Substitutions in an antibody Fv modelled against a bacterial acyltransferase

A tryptophan on one of the target's strands was the bulkiest residue in a site otherwise built mostly from loops. The target was an acyltransferase from Pseudomonadota, or possibly one domain of it, and the binder was an antibody Fv. All structures and binding changes described here came from computation, not from laboratory measurement.

Target sequence: MQISRSAKLDLTNPRGIHIGDRTLVSFDAAILSHDFVGNRHLDTWIGANCFIGARVVIMPGVRVGDHSVIGAGSVVTRDIPAHSLAMGNPARVVREGIMTARWGIMDPRVLAREGLVLPGTAQPS

Starting Fv: VH: QVQLQQSGDDLVKPGASVKLSCKASGYDFIKYNMDWIKQRPGQGLEWIGRIDPYKGKTYYNEIFKGKATLTVDISSSTAYIQLSSLSSEDSAVYFCAREPFGQRYMDYWGQGTSVTVSS VL: DIQMTQSPASLSASVGETVTITCRTSGDAGIFLAWYQQKQGKSPQLLVYNTEYLADGVPSRFSGSGSVTQYTLKISSLQPEDFGNYYCQHGSEGTYTFGGGTKVEIK

Structure prediction before any mutation:
């Protein structure tokens, strides 16, 4: 995983934050694992091969599935399934069935190098 | 090594309820969903539902709402299905199967539990 | 809910033959198409996930392909251990659905 130095992981419950391999957490993203309003610690999971955009907020107890991209500035209040592009406040899945390489990269050339392809992208040549 | 050990086969009377168990080992129980699948003799597979063991959140196939209830016991790494108001249509093998979170497929399956409903 | 039409319902083939099983979906299934093998009296085992990726330990003679509404499992050079039932499965956010199954028998 790669985490920007300006990303903010919840230090009040650091064992409650789980980030999978080859996931990128961008500038000023906040990943929370303590529900101050409910006064409880909640485990927050981010899967592998994800991209967490700049200034995203991941609320306590949220799970983001593998191969997902969270658009910059989003506030994620609910679980995001795998292979999802989500954005907004509150975040909503706007596209499902995406595939990502390391760091959440969706570039078809990078996908091909890692043996990953999008459905319906078979080459005619 | 991942294992899903299901409870022993049951012979039950119409109208009764039965609770089947699926004990997981070899992985972190709360990191994966647990799915339940029905297979009648000589028939195909039918998805019943799934449960998120950490949050207790459940999703049901509409035709099993009111029939099946999915629960977990995190301390024993065990998933349960309760089947109510049993009839001959409920005679089947019931499988538990592990699902990587949000991936929508089942990577490991239990051995199955046969439920026979007889008069 | 997406309905699944799996064909053929059964086929007979000899060891060494190549067989193809098709799964048609009533709507766009995207990548969320998996294939399972079930041998007589056993539980299902995952063969293919996300349309085309082989599960760990699955021989390379199995391959998955397809998109949108038509998906295919191909078994090249059939082996004795490949005889049994095969199921496709789609997963939506809410409901998972299996195809009706294909029985592959020895000729």
């Amino acid at each position: 995983m790669q985490i920007s130095r300006s990303a903010k992981l919840d230090l009040t419950n650091p064992r409650g934050i789980h980030i999978g391999d080859r996931t990128l957490v961008s500038f000023d993203a906040a990943i929370l694992s303590h529900d101050f309003v409910g006064n409880r610690h909640l485990d927050t999971w981010i899967g592998a091969n994800c991209f967490i955009g700049a200034r995203v907020v991941i609320m306590p107890g949220v799970r983001v599935g593998d191969h997902s991209v969270i658009g910059a500035g989003s506030v994620v209040t609910r679980d995001i399934p795998a292979h999802s592009l989500a954005m907004g406040n509150p975040a909503r899945v706007v596209r499902e069935g995406i595939m990502t390489a390391r760091w959440g990269i969706m570039d078809p050339r990078v996908l091909a190098r890692e043996g990953l392809v999008l459905p319906g992208t078979a080459q005619p040549s | 090594q991942v294992q899903l050990q299901q409870s022993g086969d049951d012979l039950v009377k119409p109208g009764a309820s039965v609770k089947l168990s699926c004990k997981a080992s070899g992985y972190d129980f709360i990191k994966y969903n647990m799915d339940w699948i029905k297979q009648r003799p000589g028939q195909g597979l039918e998805w019943i539902g799934r449960i998120d063991p950490y949050k207790g959140k459940t999703y049901y196939n509409e035709i099993f709402k009111g029939k099946a209830t999915l629960t977990v016991d995190i301390s024993s790494s065990t998933a349960y299905i309760q089947l109510s108001s049993l009839s001959s249509e409920d005679s089947a093998v019931y499988f538990c199967a592990r699902e990587p979170f949000g991936q929508r497929y089942m990577d490991y399956w239990g051995q199955g539990t046969s439920v026979t409903v007889s008069s | 809910d997406i309905q699944m039409t799996q064909s053929p319902a059964s086929l007979s083939a000899s060891v060494g033959e190549t067989v193809t099983i098709t799964c048609r979906t009533s709507g766009d299934a995207g990548i969320f198409l998996a294939w399972y093998q079930q041998k007589q009296g056993k539980s299902p085992q995952l063969l293919v996930y996300n349309t085309e990726y082989l599960a760990d330990g699955v021989p390379s003679r199995f391959s998955g392909s397809g998109s949108v509404t038509q998906y295919t499992l191909k078994i090249s050079s059939l082996q004795p251990e490949d005889f049994g039932n095969y199921y496709c499965q789609h997963g939506s956010e809410g409901t998972y659905t299996f195809g009706g199954g294909t029985k592959v028998e020895i000729k």

Residues are numbered sequentially along each chain, not by an antibody convention. The heavy chain faced the target's Trp45, Arg63 and Asp79, the light chain reached Met99 and Val117, and both met His83 and Glu96. Each variant was built on the best design so far, the incumbent, and compared with it.

The first variant combined heavy-chain E99V and P100K in CDR-H3, where neither Glu99 nor Pro100 had steadily touched the target. The substitutions enhanced predicted affinity, and the variant became the incumbent. Lys100 formed a salt bridge with the target's Asp66, while Val99 made no lasting contact. Heavy-chain Tyr54 and Lys55 settled against the target's Arg63, which lost its hydrogen bonds to the CDR-H1 backbone. The new charge pair was a plausible cause, though neither substitution was tested alone.

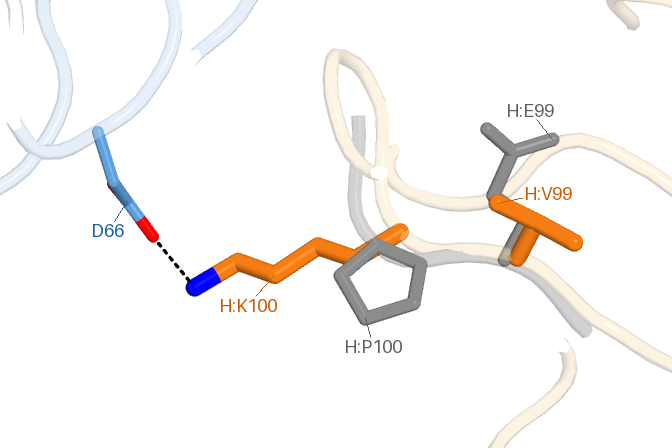
Heavy-chain P100K and E99V with the target's Asp66, with old side chains in gray, new ones in orange and target residues in blue. The close-ups each come from a single predicted structure, whose polar contacts are dashed; only those that persist from model to model count as bonds in the text.

Heavy-chain K31R was next paired with light-chain G30L. Lys31 had rested against the target's Trp45, and Gly30 had no stable contact. With both in the sequence, computed affinity was higher, and both were carried forward. Arg31 stayed on Trp45, and Leu30 reached the target's Glu96. Arginine's flat, charged end suits an aromatic ring, and leucine adds contact surface, so either could have helped.

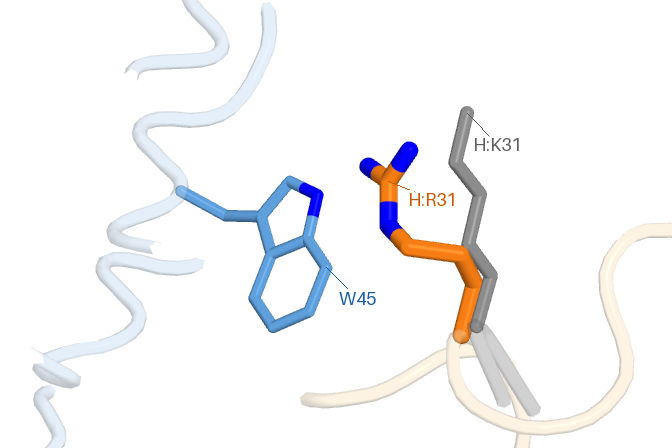
Heavy-chain K31R with the target's Trp45.

Heavy-chain Y54R and F101D replaced two aromatic residues. Tyr54 had hydrogen-bonded to the backbone of the target's Asp43 and touched Trp45 and Arg63, while Phe101 had lain across Arg63, Gly65 and Asp79. The modelling suggested much looser binding, and the incumbent stood. The variant could not be placed reliably, so its contacts were unknown. In the old pose, Arg54 would have sat near the target's Arg63 and Asp101 near its Asp79, both potentially repulsive pairings.

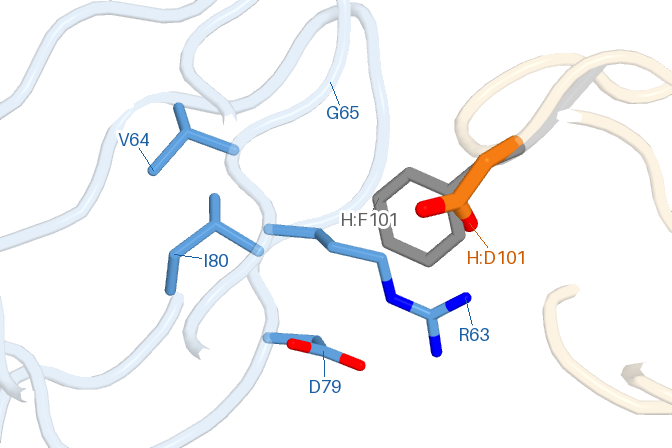
Heavy-chain F101D laid onto the earlier design's pose, with the target's Arg63, Val64, Gly65, Asp79 and Ile80.

Another variant carried heavy-chain I30R and light-chain Y53E. Ile30 had touched the target's Trp45, and Tyr53 had covered its Met99 and Leu116 while hydrogen-bonding to the Val117 backbone. Predicted binding strength persisted at about the same level, and neither substitution was kept. Arg30 retained Trp45 and added a salt bridge to the target's Asp43, but Glu53 only grazed the hydrophobic patch. A gain and a loss may have cancelled.

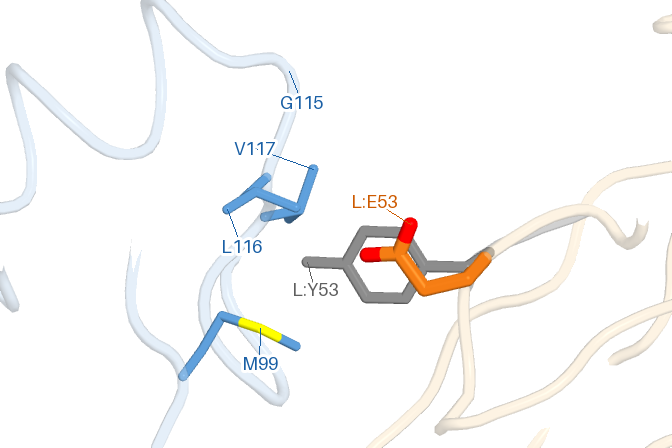
Light-chain Y53E with the target's Met99, Gly115, Leu116 and Val117.

Heavy-chain F101Y and G102L altered Phe101, which spanned the target's Arg63, Gly65 and Asp79, and Gly102, which shared a backbone hydrogen bond with its Ala82. The pair was predicted to render the binder far less potent and was dropped. Leu102 kept the hydrogen bond and met the target's Arg63, Val64, Gly65 and Pro81, while Tyr101 held only Arg63. Leucine may have crowded the ring out of place, although the added hydroxyl could also have mattered.

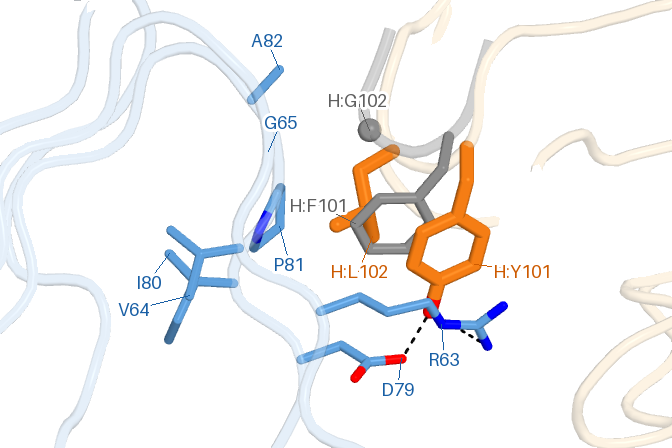
Heavy-chain G102L and F101Y with the target's Arg63 to Gly65 and Asp79 to Ala82.

Heavy-chain D52Y changed a CDR-H2 aspartate that formed a salt bridge with the target's Arg63 but also lay near the like-charged Asp79. The substitution sharply reduced predicted affinity and was discarded. Tyr52 merely brushed Asp79, and the salt bridge was gone. The attraction to Arg63 apparently outweighed any repulsion from Asp79.

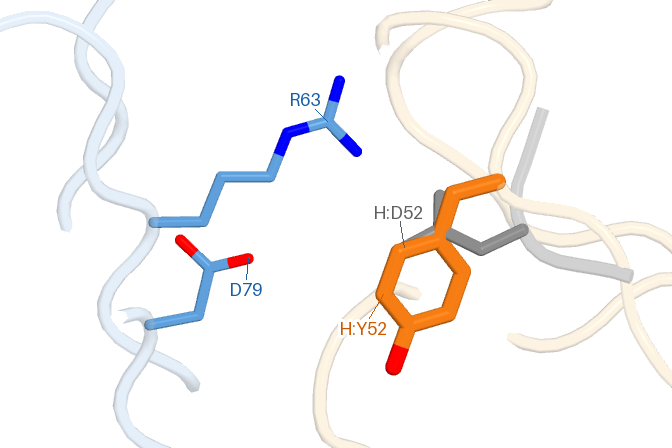
Heavy-chain D52Y with the target's Arg63 and Asp79.

Heavy-chain D52Y then appeared alongside light-chain Y53D, replacing both the partner of the target's Arg63 and the ring on its Met99, Leu116 and Val117. Once these were in place, computed affinity was much lower, and the incumbent remained. Tyr52 now leaned on Arg63, evidently a poor replacement for a charge pair, and Asp53 had no consistent contact. Since D52Y alone had produced a large drop, the cost of Y53D was unclear.

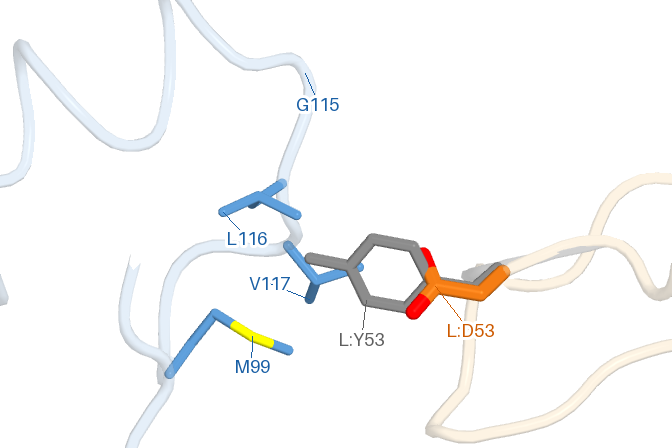
Light-chain Y53D with the target's Met99, Gly115, Leu116 and Val117.

Light-chain E52Y replaced a CDR-L2 glutamate lying against the target's Val117. The modelled complex suggested tighter binding, and this variant became the incumbent. Tyr52 touched the same valine, and an aromatic ring probably suited that nonpolar surface better than a carboxylate did. Heavy-chain Asp52 also no longer sat close to the target's Asp79, which may have contributed.

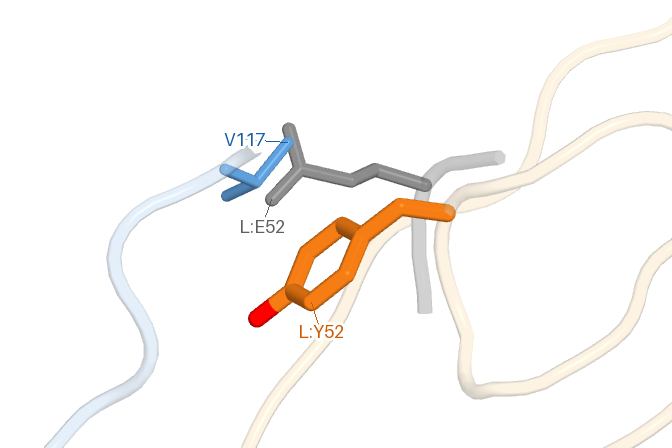
Light-chain E52Y with the target's Val117.

Heavy-chain Q103V changed a CDR-H3 glutamine resting on the target's Ala82. Predicted binding strength shrank, so glutamine stayed. Val103 scarcely reached Ala82, and heavy-chain Asp52 was again near the target's Asp79. The short, branched side chain probably lacked glutamine's reach.

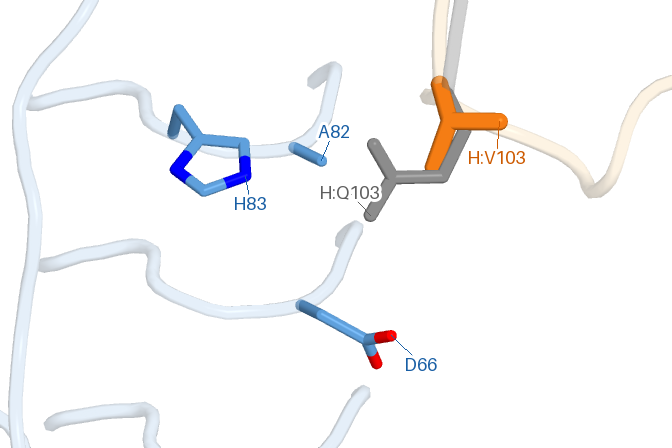
Heavy-chain Q103V with the target's Asp66, Ala82 and His83.

Light-chain F32H and N50G both involved the target's His83. Phe32 had lain against it and Gly97, and Asn50 had hydrogen-bonded to it. The prediction was a far less potent binder, and the pair was set aside. His32 hydrogen-bonded to the target's Glu96 instead, and Gly50 made no steady contact. Losing these holds on His83 was the likely cause, though the share of each was unknown.

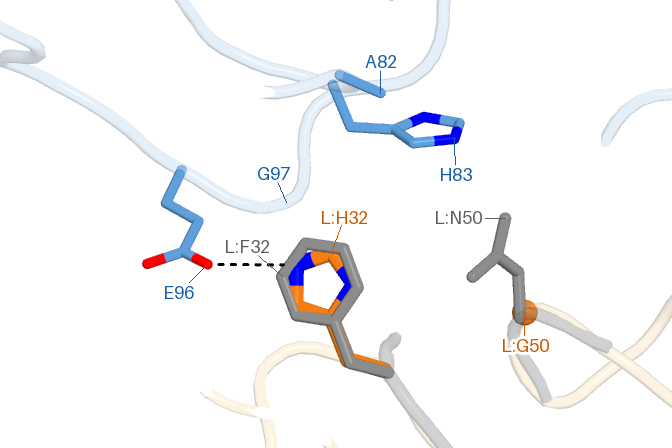
Light-chain F32H and N50G with the target's Ala82, His83, Glu96 and Gly97.

Heavy-chain D52N came with light-chain Y52R. The aspartate had paired with the target's Arg63, and the tyrosine had touched its Val117. The substitutions greatly reduced predicted affinity and were not retained. Arg52 still met Val117, but Asn52 hardly contacted Arg63, and heavy-chain Lys55 lost contact with that arginine too. Asparagine resembles aspartate in size, so the result fitted a need for negative charge, although returning a charged residue to Val117 may also have hurt.

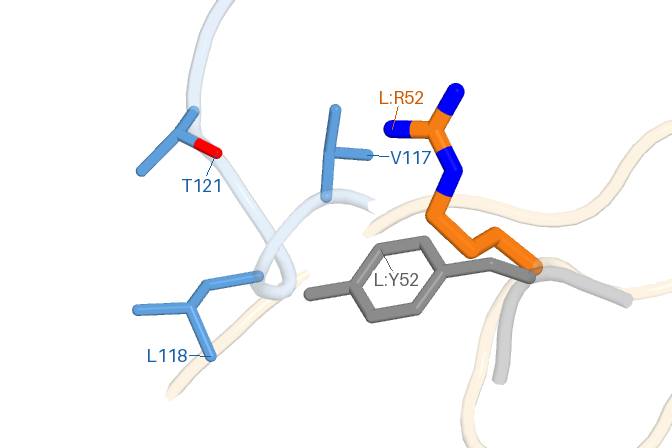
Light-chain Y52R with the target's Val117, Leu118 and Thr121.

Heavy-chain F101L and light-chain Y52I exchanged rings for aliphatic side chains. Phe101 had covered the target's Arg63, Gly65 and Asp79, and Tyr52 its Val117. With both in the sequence, computed affinity was far lower, leaving the incumbent in place. Ile52 kept Val117, whereas Leu101 retained only Arg63. Leucine may have been unable to match the reach of a flat ring, but its effect was not isolated.

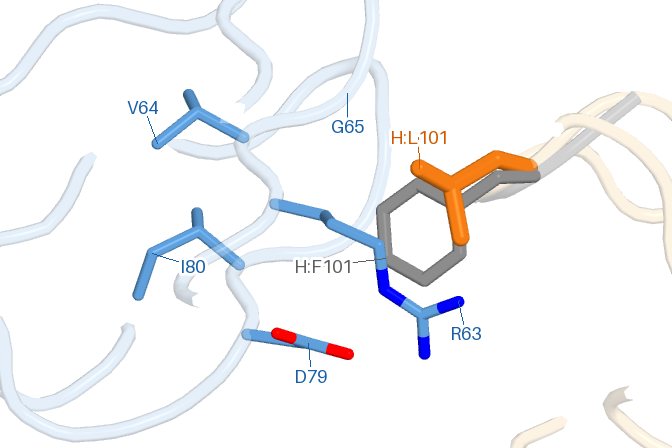
Heavy-chain F101L with the target's Arg63, Val64, Gly65, Asp79 and Ile80.

Heavy-chain Y54F removed the hydroxyl from a tyrosine that hydrogen-bonded to the backbone of the target's Asp43 and touched Asp43, Trp45 and Arg63. The modelled complex suggested essentially unchanged binding, and tyrosine was retained. Phe54 lost the hydrogen bond but touched the same residues, implying that the hydroxyl added little to the ring's contribution.

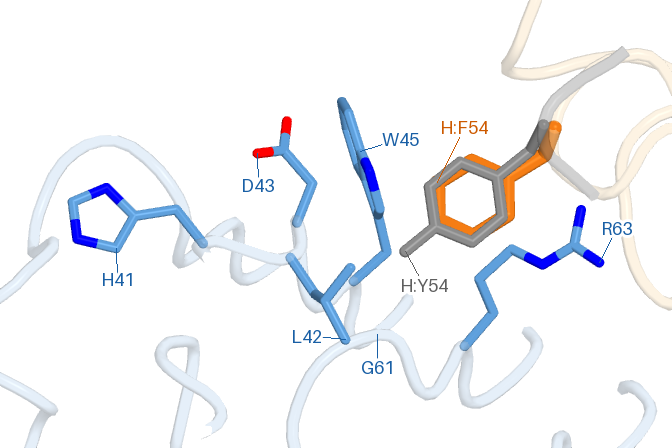
Heavy-chain Y54F with the target's His41, Leu42, Asp43, Trp45, Gly61 and Arg63.

Heavy-chain G102V was combined with light-chain N50S. Gly102 had hydrogen-bonded to the backbone of the target's Ala82, and Asn50 to its His83. Predicted binding strength shrank greatly, and neither substitution was kept. Both hydrogen bonds survived, but Val102 pressed against the target's Asp79, Ile80 and Pro81, and the pose shifted. Heavy-chain Phe101 lost the target's Gly65 and Asp79, and light-chain Tyr53 lost its hydrogen bond to Val117. As with G102L, added bulk may have displaced the neighbouring ring, though N50S could have contributed.

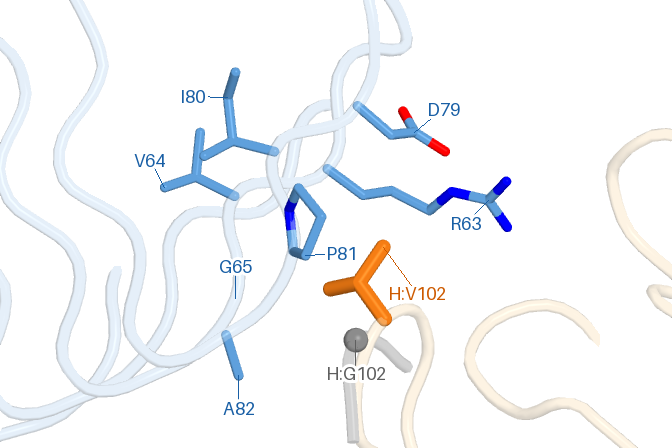
Heavy-chain G102V with the target's Arg63 to Gly65 and Asp79 to Ala82.

The best design overall carried heavy-chain K31R, E99V and P100K with light-chain G30L and E52Y. Its interface was modelled with confidence, and its predicted binding was far stronger than that of the starting Fv.

Final Fv: VH: QVQLQQSGDDLVKPGASVKLSCKASGYDFIRYNMDWIKQRPGQGLEWIGRIDPYKGKTYYNEIFKGKATLTVDISSSTAYIQLSSLSSEDSAVYFCARVKFGQRYMDYWGQGTSVTVSS VL: DIQMTQSPASLSASVGETVTITCRTSGDALIFLAWYQQKQGKSPQLLVYNTYYLADGVPSRFSGSGSVTQYTLKISSLQPEDFGNYYCQHGSEGTYTFGGGTKVEIK

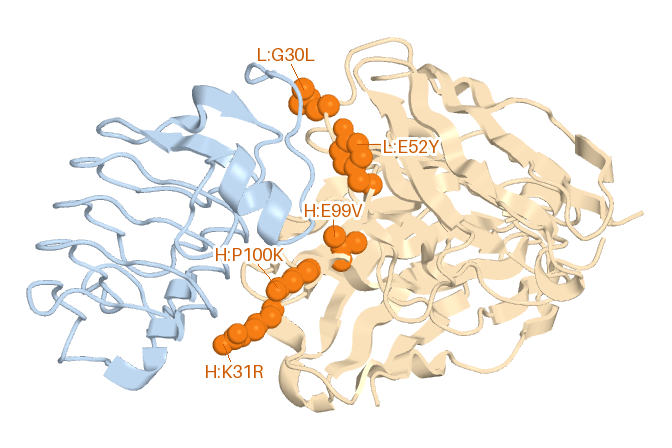
The whole final complex, with the target in pale blue, the binder in pale orange and side chains that differ from the start as orange spheres.

In the heavy chain, the predictions favored an acidic residue at 52 facing the target's Arg63, and a glutamine at 103 long enough to reach its Ala82. Position 54 accepted either tyrosine or phenylalanine beside the target's Trp45. Paired substitutions gave less direct support for Lys100 opposite the target's Asp66, Arg31 on its Trp45, and Phe101 followed by a compact Gly102. Heavy-chain Lys55 and Arg104 bridged to the target's Asp79 and Glu96 but were never varied.

In the light chain, the predictions favored tyrosine over glutamate at 52, against the target's Val117. More tentatively, they favored Tyr53 on the adjoining hydrophobic patch, Leu30 beside the target's Glu96, and Phe32 and Asn50 around its His83. They argued against removing the charge at heavy-chain 52, adding bulk at heavy-chain 102, or giving up the phenylalanine at heavy-chain 101, although the last two were seen only in combination with other substitutions.